Mutating an antibody Fv against a Saccharothrix immunity protein

The target is immunity protein 35 of a polymorphic toxin system from Saccharothrix, possibly a single domain of it.

Target sequence: MTATLADEVPEPGGSTSFAEAEFEALIQGILKEDPPRLFAIVEEYGEREDAHVGAWGLAFSDHAEVITTEGTLRVGTQSADSALRFFKAPNITPRVVWADGLDDTWSGVTR

Starting Fv, with VH and VL each numbered sequentially: VH: QVQLVQSGAEVKKPGASVKVSCKASGYTFTSAEIHWVRQAPGQGLEWMGNIDPKTGNTNYAEKFKNRVTMTRDTSISTAYMELSRLRSDDTAVYYCARVDLALYEDYWGQGTLVTVSS VL: DIVMTQSPLSLPVTPGEPASISCRSSQNLLNGIGATLLEWYLQKPGQSPQLLIYKVSYRASGVPDRFSGSGSGTDFTLKISRVEAEDVGVYYCFQWHYNTNTFGQGTKVEIK

Modelled complex:
């Protein structure tokens, strides 16, 4: 992309130029191209007796990265769901909760 | 109830391919990985690989990565394992398995015998 | 690849007596979040395998308390406190370390 926009760019006017606006649109397009999804591993204690967030993760198209909330410990997994195997214990039932169901406290997810 | 029902026994010649199906029911098909495990007669269990049905992404054991293809069709809740360039030592029972990772409850298909002989 | 080595490979037992099966991995199985994904499976004659133990020491649902698992790092043990006739079959350890997955060779438990 190095030559085409530069060769044809009109001179900027005021605070925003066509080259700048087109570059910002390019960045937005790149971010919308298969962005990772934010999720939490929520640990249910007992049968709906209590719950805690045990980890956060990013799900990419071919893997996930999971980080514990307390120890900043990290593991890569094949998927968000495959991470559940690390968090199950006799009194704990883990689940994946996607950030899609949260308010917009974070961005970068398009769908 | 969770059930994995596999396709029937196959007899193949060396050099051919086989495709075993595994139809899942009783749960959301895309919620868990499907693993493929084989067992040659009189031998132990051998993990071949798995597939994430949601994404189609696979992870293959090094021994099989150049001959195995694992796929799924989410519209009919079915996973497939195809093994190519068959040899006589590929004669085995092939299992599909699902482990409910939130509960650690396993579900196995009944197994599919594949016999490779000339 | 991680090699899982079981011993013994054959274990004749008398009903009512204890049994112990060893599994050794070629690498430490403690992962980056402090978990060890080491499992034990039983395959009874003519059946598909079934999960007995997950994460080294937790019994799967419906597994009798005479089965226990222990170990850490590279060395793991399955114990049956009092063997019953229904416990015959082949026992496998299995690891899920960083998306590598391997079974041990199996230990055949049979009534002598």
């Amino acid at each position: 992309m190095t030559a085409t926009l530069a060769d044809e760019v009109p001179e900027p006017g005021g605070s925003t130029s066509f080259a700048e606006a087109e570059f910002e649109a390019l960045i937005q397009g790149i971010l919308k191209e298969d962005p990772p999804r934010l999720f939490a591993i929520v640990e249910e204690y007992g049968e709906r007796e209590d719950a805690h967030v045990g980890a956060w993760g990013l799900a990419f198209s071919d893997h996930a990265e999971v980080i514990t909330t307390e120890g900043t410990l990290r593991v890569g997994t094949q998927s968000a769901d495959s991470a559940l195997r690390f968090f199950k214990a006799p009194n704990i039932t883990p689940r994946v909760v996607w950030a899609d169901g949260l308010d917009d406290t974070w961005s970068g997810v398009t769908r | 109830q969770v059930q994995l029902v596999q396709s029937g026994a196959e007899v193949k010649k060396p050099g051919a391919s086989v495709k075993v199906s595994c139809k899942a029911s009783g749960y959301t098909f895309t919620s868990a990985e499907i693993h493929w495990v084989r067992q040659a007669p009189g031998q132990g269990l051998e993990w071949m690989g798995n597939i994430d049905p949601k994404t189609g992404n696979t992870n293959y054991a090094e021994k099989f990565k150049n001959r195995v293809t694992m796929t799924r069709d989410t519209s009919i809740s079915t996973a497939y394992m195809e093994l190519s360039r068959l040899r006589s030592d590929d004669t085995a029972v092939y299992y599909c398995a699902r482990v409910d990772l939130a509960l650690y409850e396993d579900y196995w298909g009944q197994g599919t015998l594949v016999t490779v002989s000339s | 690849d991680i090699v899982m080595t079981q011993s013994p490979l054959s274990l004749p037992v008398t009903p009512g007596e204890p049994a112990s099966i060893s599994c050794r991995s070629s690498q430490n199985l403690l992962n980056g979040i402090g978990a060890t994904l080491l499992e034990w499976y039983l395959q009874k004659p003519g059946q598909s395998p079934q999960l007995l133990i997950y994460k080294v020491s937790y019994r799967a649902s419906g597994v009798p308390d005479r089965f226990s698992g222990s170990g850490s790092g590279t060395d793991f043990t399955l114990k049956i406190s009092r063997v019953e006739a229904e416990d015959v079959g082949v026992y496998y350890c299995f690891q899920w370390h960083y998306n590598t997955n391997t079974f041990g060779q199996g230990t055949k438990v049979e009534i002598k």

All structures and binding outcomes here are computational predictions, not measurements.

The first candidate changes VH leucine 101 to phenylalanine and VL alanine 35 to valine. Predicted binding is improved. In CDR-H3, Leu101 lies against the target's helical Ser82 and Arg85, whereas the phenylalanine meets Leu84 and Arg85. In CDR-L1, Ala35 only grazes target Phe86, and the larger valine packs against it. Better nonpolar packing plausibly outweighs the contacts lost by VH Asn57 and VL Asn31, though neither mutation can be credited alone. This candidate becomes the reference.

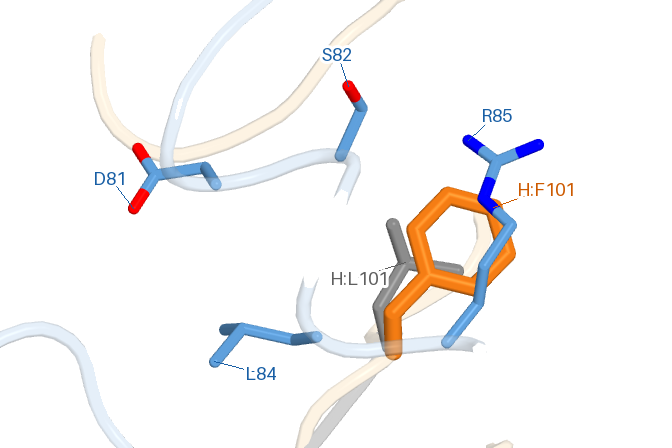
VH leucine 101 to phenylalanine near target Asp81, Ser82, Leu84 and Arg85, with the old side chain gray, the new one orange and target residues blue. Throughout, dashed lines are the polar contacts of just the one model drawn; some don't hold up in repeat predictions, and the text doesn't count them.

The next candidate takes VH tyrosine 104 to alanine and VL leucine 37 to aspartate. Predicted binding is essentially unchanged. Alanine keeps the tyrosine's contact with target Lys88 but gives up its packing and backbone hydrogen bond with Arg85. Aspartate loses the leucine's packing on target Arg85 and Phe86. The contacts do not explain why these losses cost so little. The reference stays.

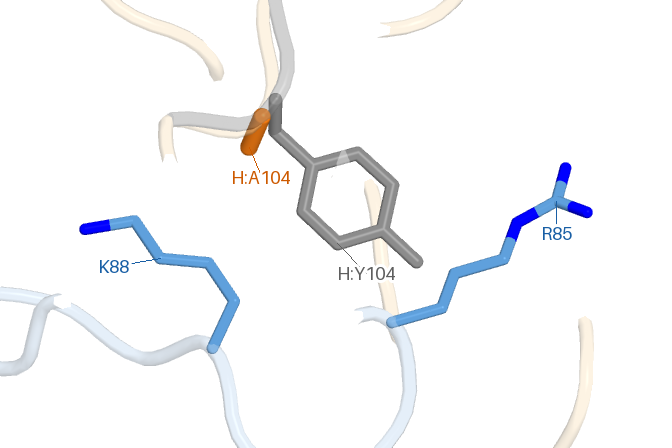
VH tyrosine 104 to alanine, with target Arg85 and Lys88.

Changing VH glutamate 33 to aspartate and VH lysine 54 to serine leaves predicted binding about the same. Glu33, in CDR-H1, brushes target Gln78, Ser79, Ser82 and Arg85, while its replacement sits near the like charge of Asp81. Lys54, in CDR-H2, hardly reaches target Asp81 in this reference, and serine makes no steady contact. There was probably little to lose, and neither mutation is kept.

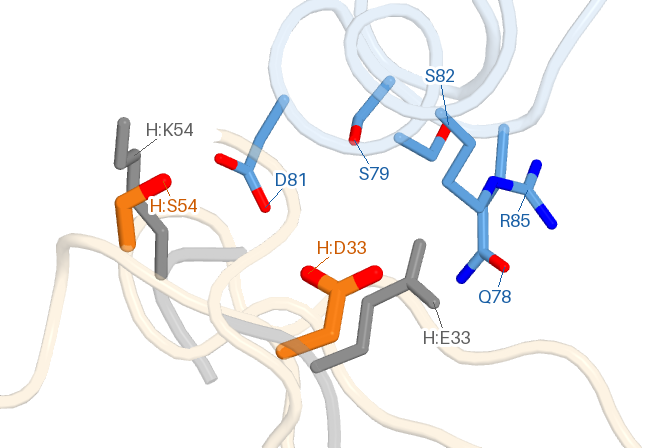
VH glutamate 33 to aspartate and lysine 54 to serine, with target Gln78, Ser79, Asp81, Ser82 and Arg85.

With VH serine 31 to arginine and VL leucine 37 to phenylalanine, predicted binding is reduced. Both new residues keep their predecessors' contacts: VH Arg31 skims target Asp81, and VL Phe37 rests on Arg85 and Phe86. Elsewhere, VH Asn57 gains contacts with target Asp62 and Gln78, but VL Ile33 loses target Thr68, and VH Lys54 approaches the like charge of target Arg37. The bulkier side chains may shift the fit unfavorably. Both are discarded.

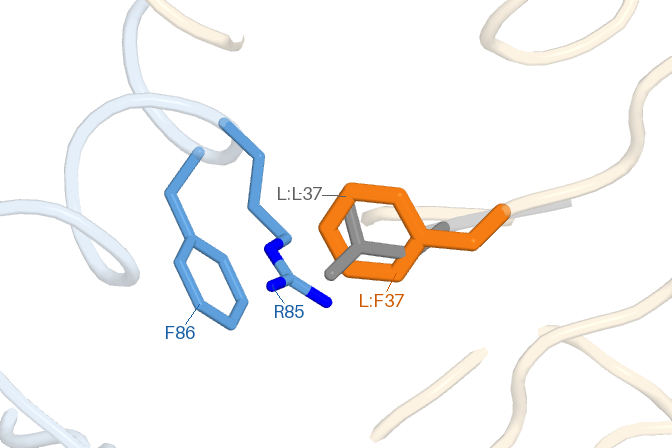
VL leucine 37 to phenylalanine, with target Arg85 and Phe86.

Next come VH phenylalanine 101 to tyrosine and VL tyrosine 58 to phenylalanine. Predicted binding is about level with the reference, which stands. VH Tyr101 preserves the packing on target Leu84 and Arg85 and adds a hydrogen bond to Arg85. VL Phe58, in CDR-L2, covers target Ala89 and Pro90 just as tyrosine does. One hydroxyl is added and another removed, and the rings appear to matter more than either.

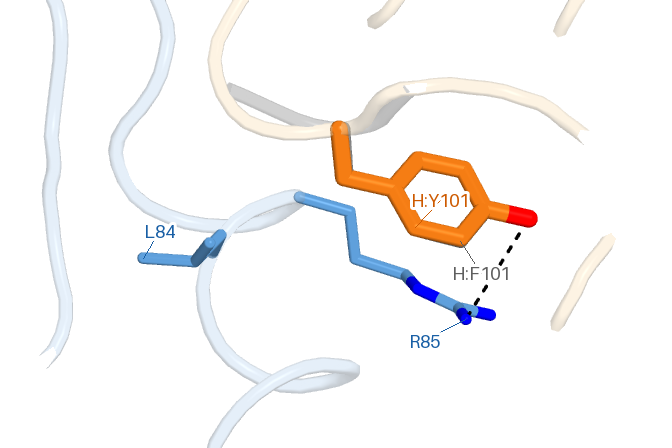
VH phenylalanine 101 to tyrosine, with target Leu84 and Arg85.

When VL lysine 55 is mutated to tyrosine, predicted binding is greatly reduced. This CDR-L2 lysine hydrogen bonds to the backbone of target Phe86 and Lys88, where a helix gives way to a loop. Helix ends often expose carbonyl oxygens that suit a flexible, positively charged donor, and a bulky ring probably cannot fill that role. The mutant cannot be placed with confidence, so its contacts are unknown. Lysine is retained.

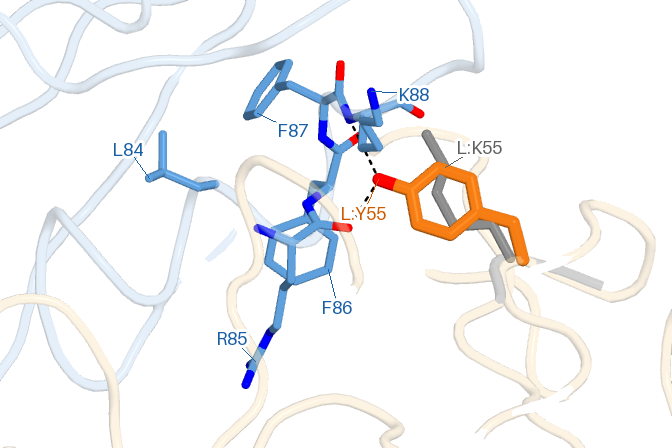
VL lysine 55 to tyrosine, with target Leu84, Arg85, Phe86, Phe87 and Lys88.

Another candidate pairs VH phenylalanine 101 to tryptophan with VL isoleucine 33 to tyrosine. Predicted binding shows no real change. Tryptophan adds target Ser82 to the contacts with Leu84 and Arg85. VL Ile33 spans target Thr68, Leu73, Arg74, Val75, Phe86 and Phe87, bridging strands and helix, while tyrosine keeps only Leu73 and Val75. A gain may offset a loss, or both sites may be tolerant. Neither mutation carries forward.

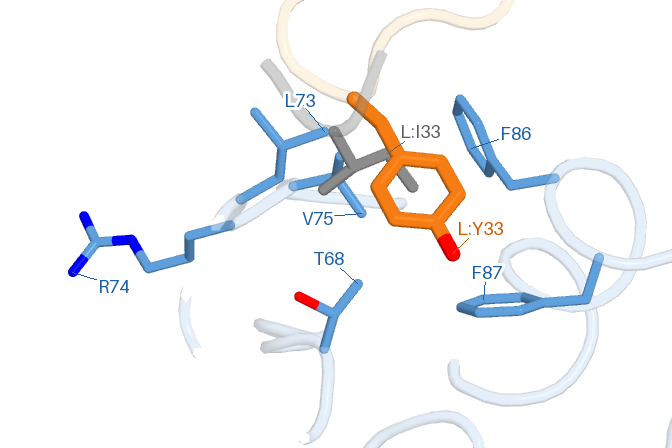
VL isoleucine 33 to tyrosine, with target Thr68, Leu73, Arg74, Val75, Phe86 and Phe87.

Mutating VH lysine 54 to asparagine leaves predicted binding effectively unchanged. The lysine's glancing contact with target Asp81 disappears, and nothing steady replaces it. Together with the earlier serine, this suggests that the position contributes little. The reference keeps lysine.

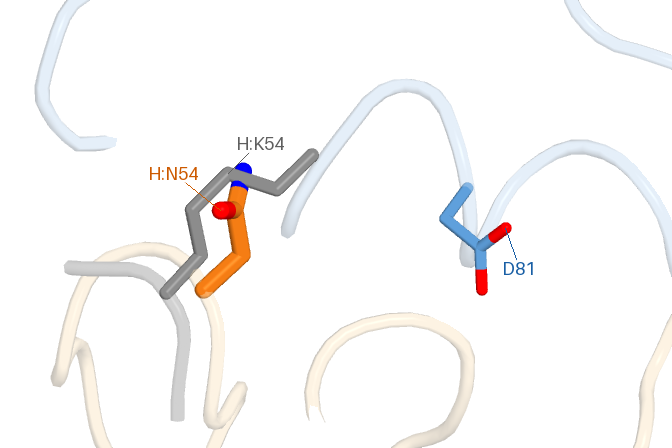
VH lysine 54 to asparagine, with target Asp81.

For VH asparagine 59 to tyrosine, predicted binding is nearly unchanged. The CDR-H2 asparagine scarcely meets target Gln78, whereas the ring packs against it. Covering a polar loop residue may simply offer little reward, and the mutation is dropped.

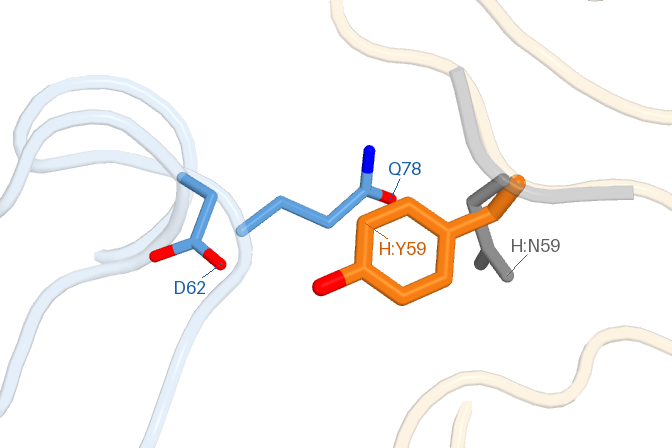
VH asparagine 59 to tyrosine, with target Asp62 and Gln78.

The following candidate changes VL glycine 32 to asparagine, and predicted binding is improved. The CDR-L1 glycine makes only faint contact with target Leu73 and Arg74. Asparagine supplies an amide that hydrogen bonds to the backbone of Arg74, in a strand. As a lone mutation it earns the credit, probably through that bond, and the candidate becomes the reference.

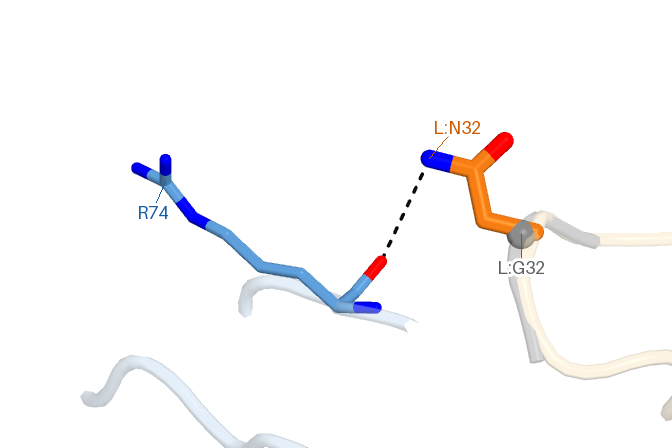
VL glycine 32 to asparagine, with target Arg74.

In CDR-L3, VL tryptophan 96 goes to aspartate and VL tyrosine 98 to glutamine. Predicted binding is improved. Trp96 packs on target Arg85, and aspartate keeps that contact while adding a salt bridge. Gln98 gives up the tyrosine's contact with target Val75, while VH Tyr104 regains a hydrogen bond to the Arg85 backbone. Charge pairing is the likeliest explanation, although the mutations are not tested separately. Both enter the reference.

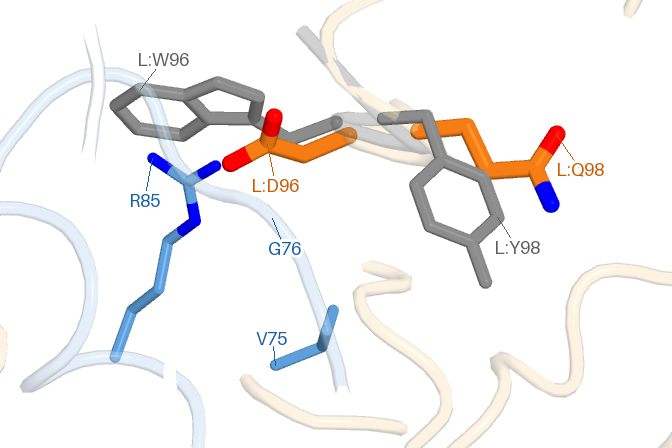
VL tryptophan 96 to aspartate and tyrosine 98 to glutamine, with target Val75, Gly76 and Arg85.

Returning VH phenylalanine 101 to leucine leaves predicted binding virtually unchanged. In this background both side chains contact target Ser82, Leu84 and Arg85. VH Asp52 gains a hydrogen bond to target Ser79, while VL Asn32 loses its bond to target Arg74. An aromatic ring seems unnecessary here, hinting that VL Val35 mattered in the first candidate. Phenylalanine stays.

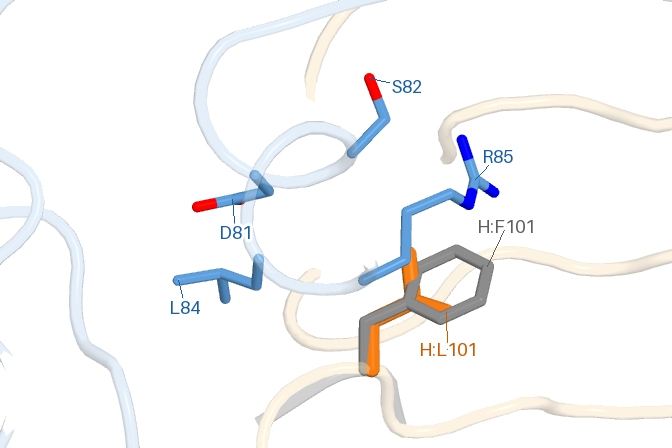
VH phenylalanine 101 to leucine, with target Asp81, Ser82, Leu84 and Arg85.

With VH serine 31 to lysine and VL tyrosine 54 to glutamine, predicted binding is sharply reduced. Like serine, VH Lys31 only grazes target Asp81. VL Tyr54, a framework residue, packs against target Lys88, and glutamine loses that contact. Target Arg85 also loses its salt bridge with VH Glu33 and its packing with VL Asp96. Removing the ring may loosen the interface, but both candidates with a positive residue at VH 31 fare poorly, so the blame remains uncertain. The reference is kept.

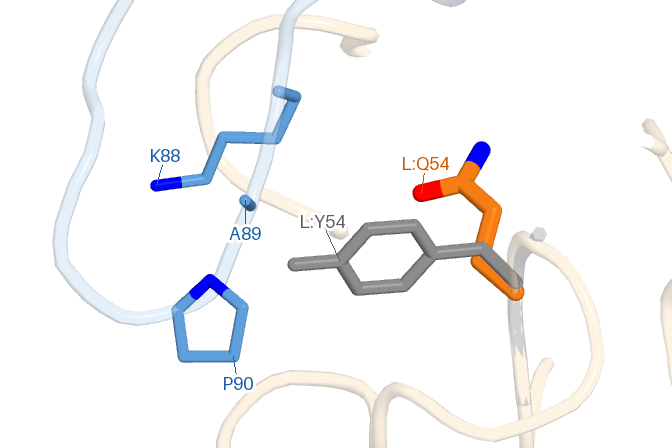
VL tyrosine 54 to glutamine, with target Lys88, Ala89 and Pro90.

Changing VH glutamate 33 to serine and VH lysine 54 to histidine leaves predicted binding much the same. In the current reference these residues form salt bridges to target Arg85 and Asp81, respectively. Both bridges vanish, along with the bond from VH Tyr104 to the Arg85 backbone. Such pairs may barely repay the cost of shedding water, and VL Asp96 remains available to Arg85. Neither mutation is adopted.

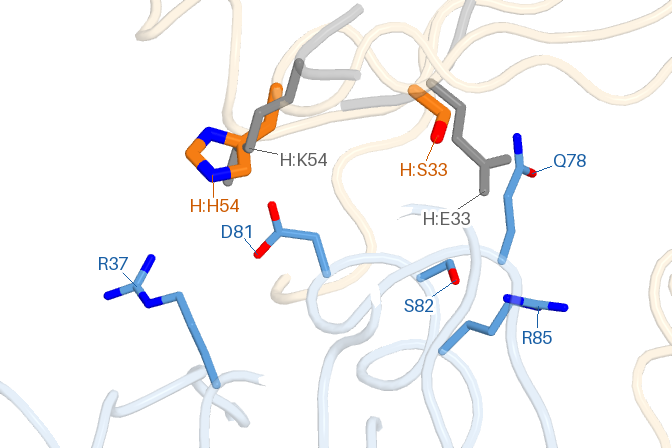
VH glutamate 33 to serine and lysine 54 to histidine, with target Arg37, Gln78, Asp81, Ser82 and Arg85.

The best design overall carries VH Phe101 with VL Asn32, Val35, Asp96 and Gln98. Its predicted binding is greatly improved over the start, and its modelled interface is moderately confident.

Final Fv: VH: QVQLVQSGAEVKKPGASVKVSCKASGYTFTSAEIHWVRQAPGQGLEWMGNIDPKTGNTNYAEKFKNRVTMTRDTSISTAYMELSRLRSDDTAVYYCARVDFALYEDYWGQGTLVTVSS VL: DIVMTQSPLSLPVTPGEPASISCRSSQNLLNNIGVTLLEWYLQKPGQSPQLLIYKVSYRASGVPDRFSGSGSGTDFTLKISRVEAEDVGVYYCFQDHQNTNTFGQGTKVEIK

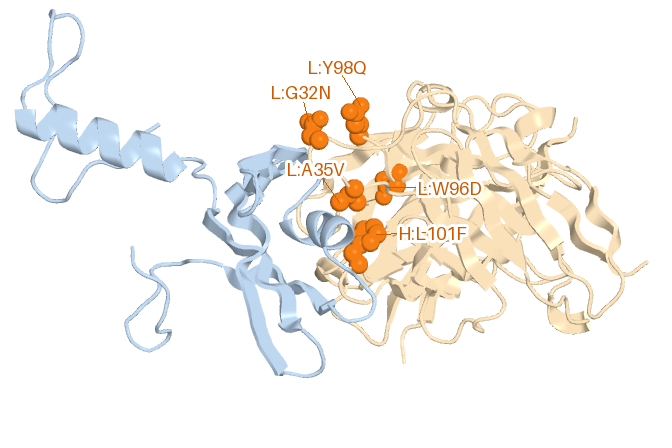
The whole final complex, with the target pale blue, the binder pale orange and side chains that differ from the start as orange spheres.

The predictions favor a binder that surrounds the target's Arg85 and Phe86 and hydrogen bonds to nearby backbone. The clearest preferences are lysine at VL 55, for the backbone of target Phe86 and Lys88, and asparagine at VL 32, for that of target Arg74. Support from paired mutations is less direct, but points to aspartate at VL 96 opposite target Arg85, valine at VL 35 against target Phe86, and tyrosine at VL 54 against target Lys88. VH 101 accepts leucine or an aromatic ring, and the salt bridges from VH 33 and 54 appear dispensable. The predictions argue against tyrosine at VL 55, and against a long, positive side chain at VH 31 combined with either phenylalanine at VL 37 or glutamine at VL 54.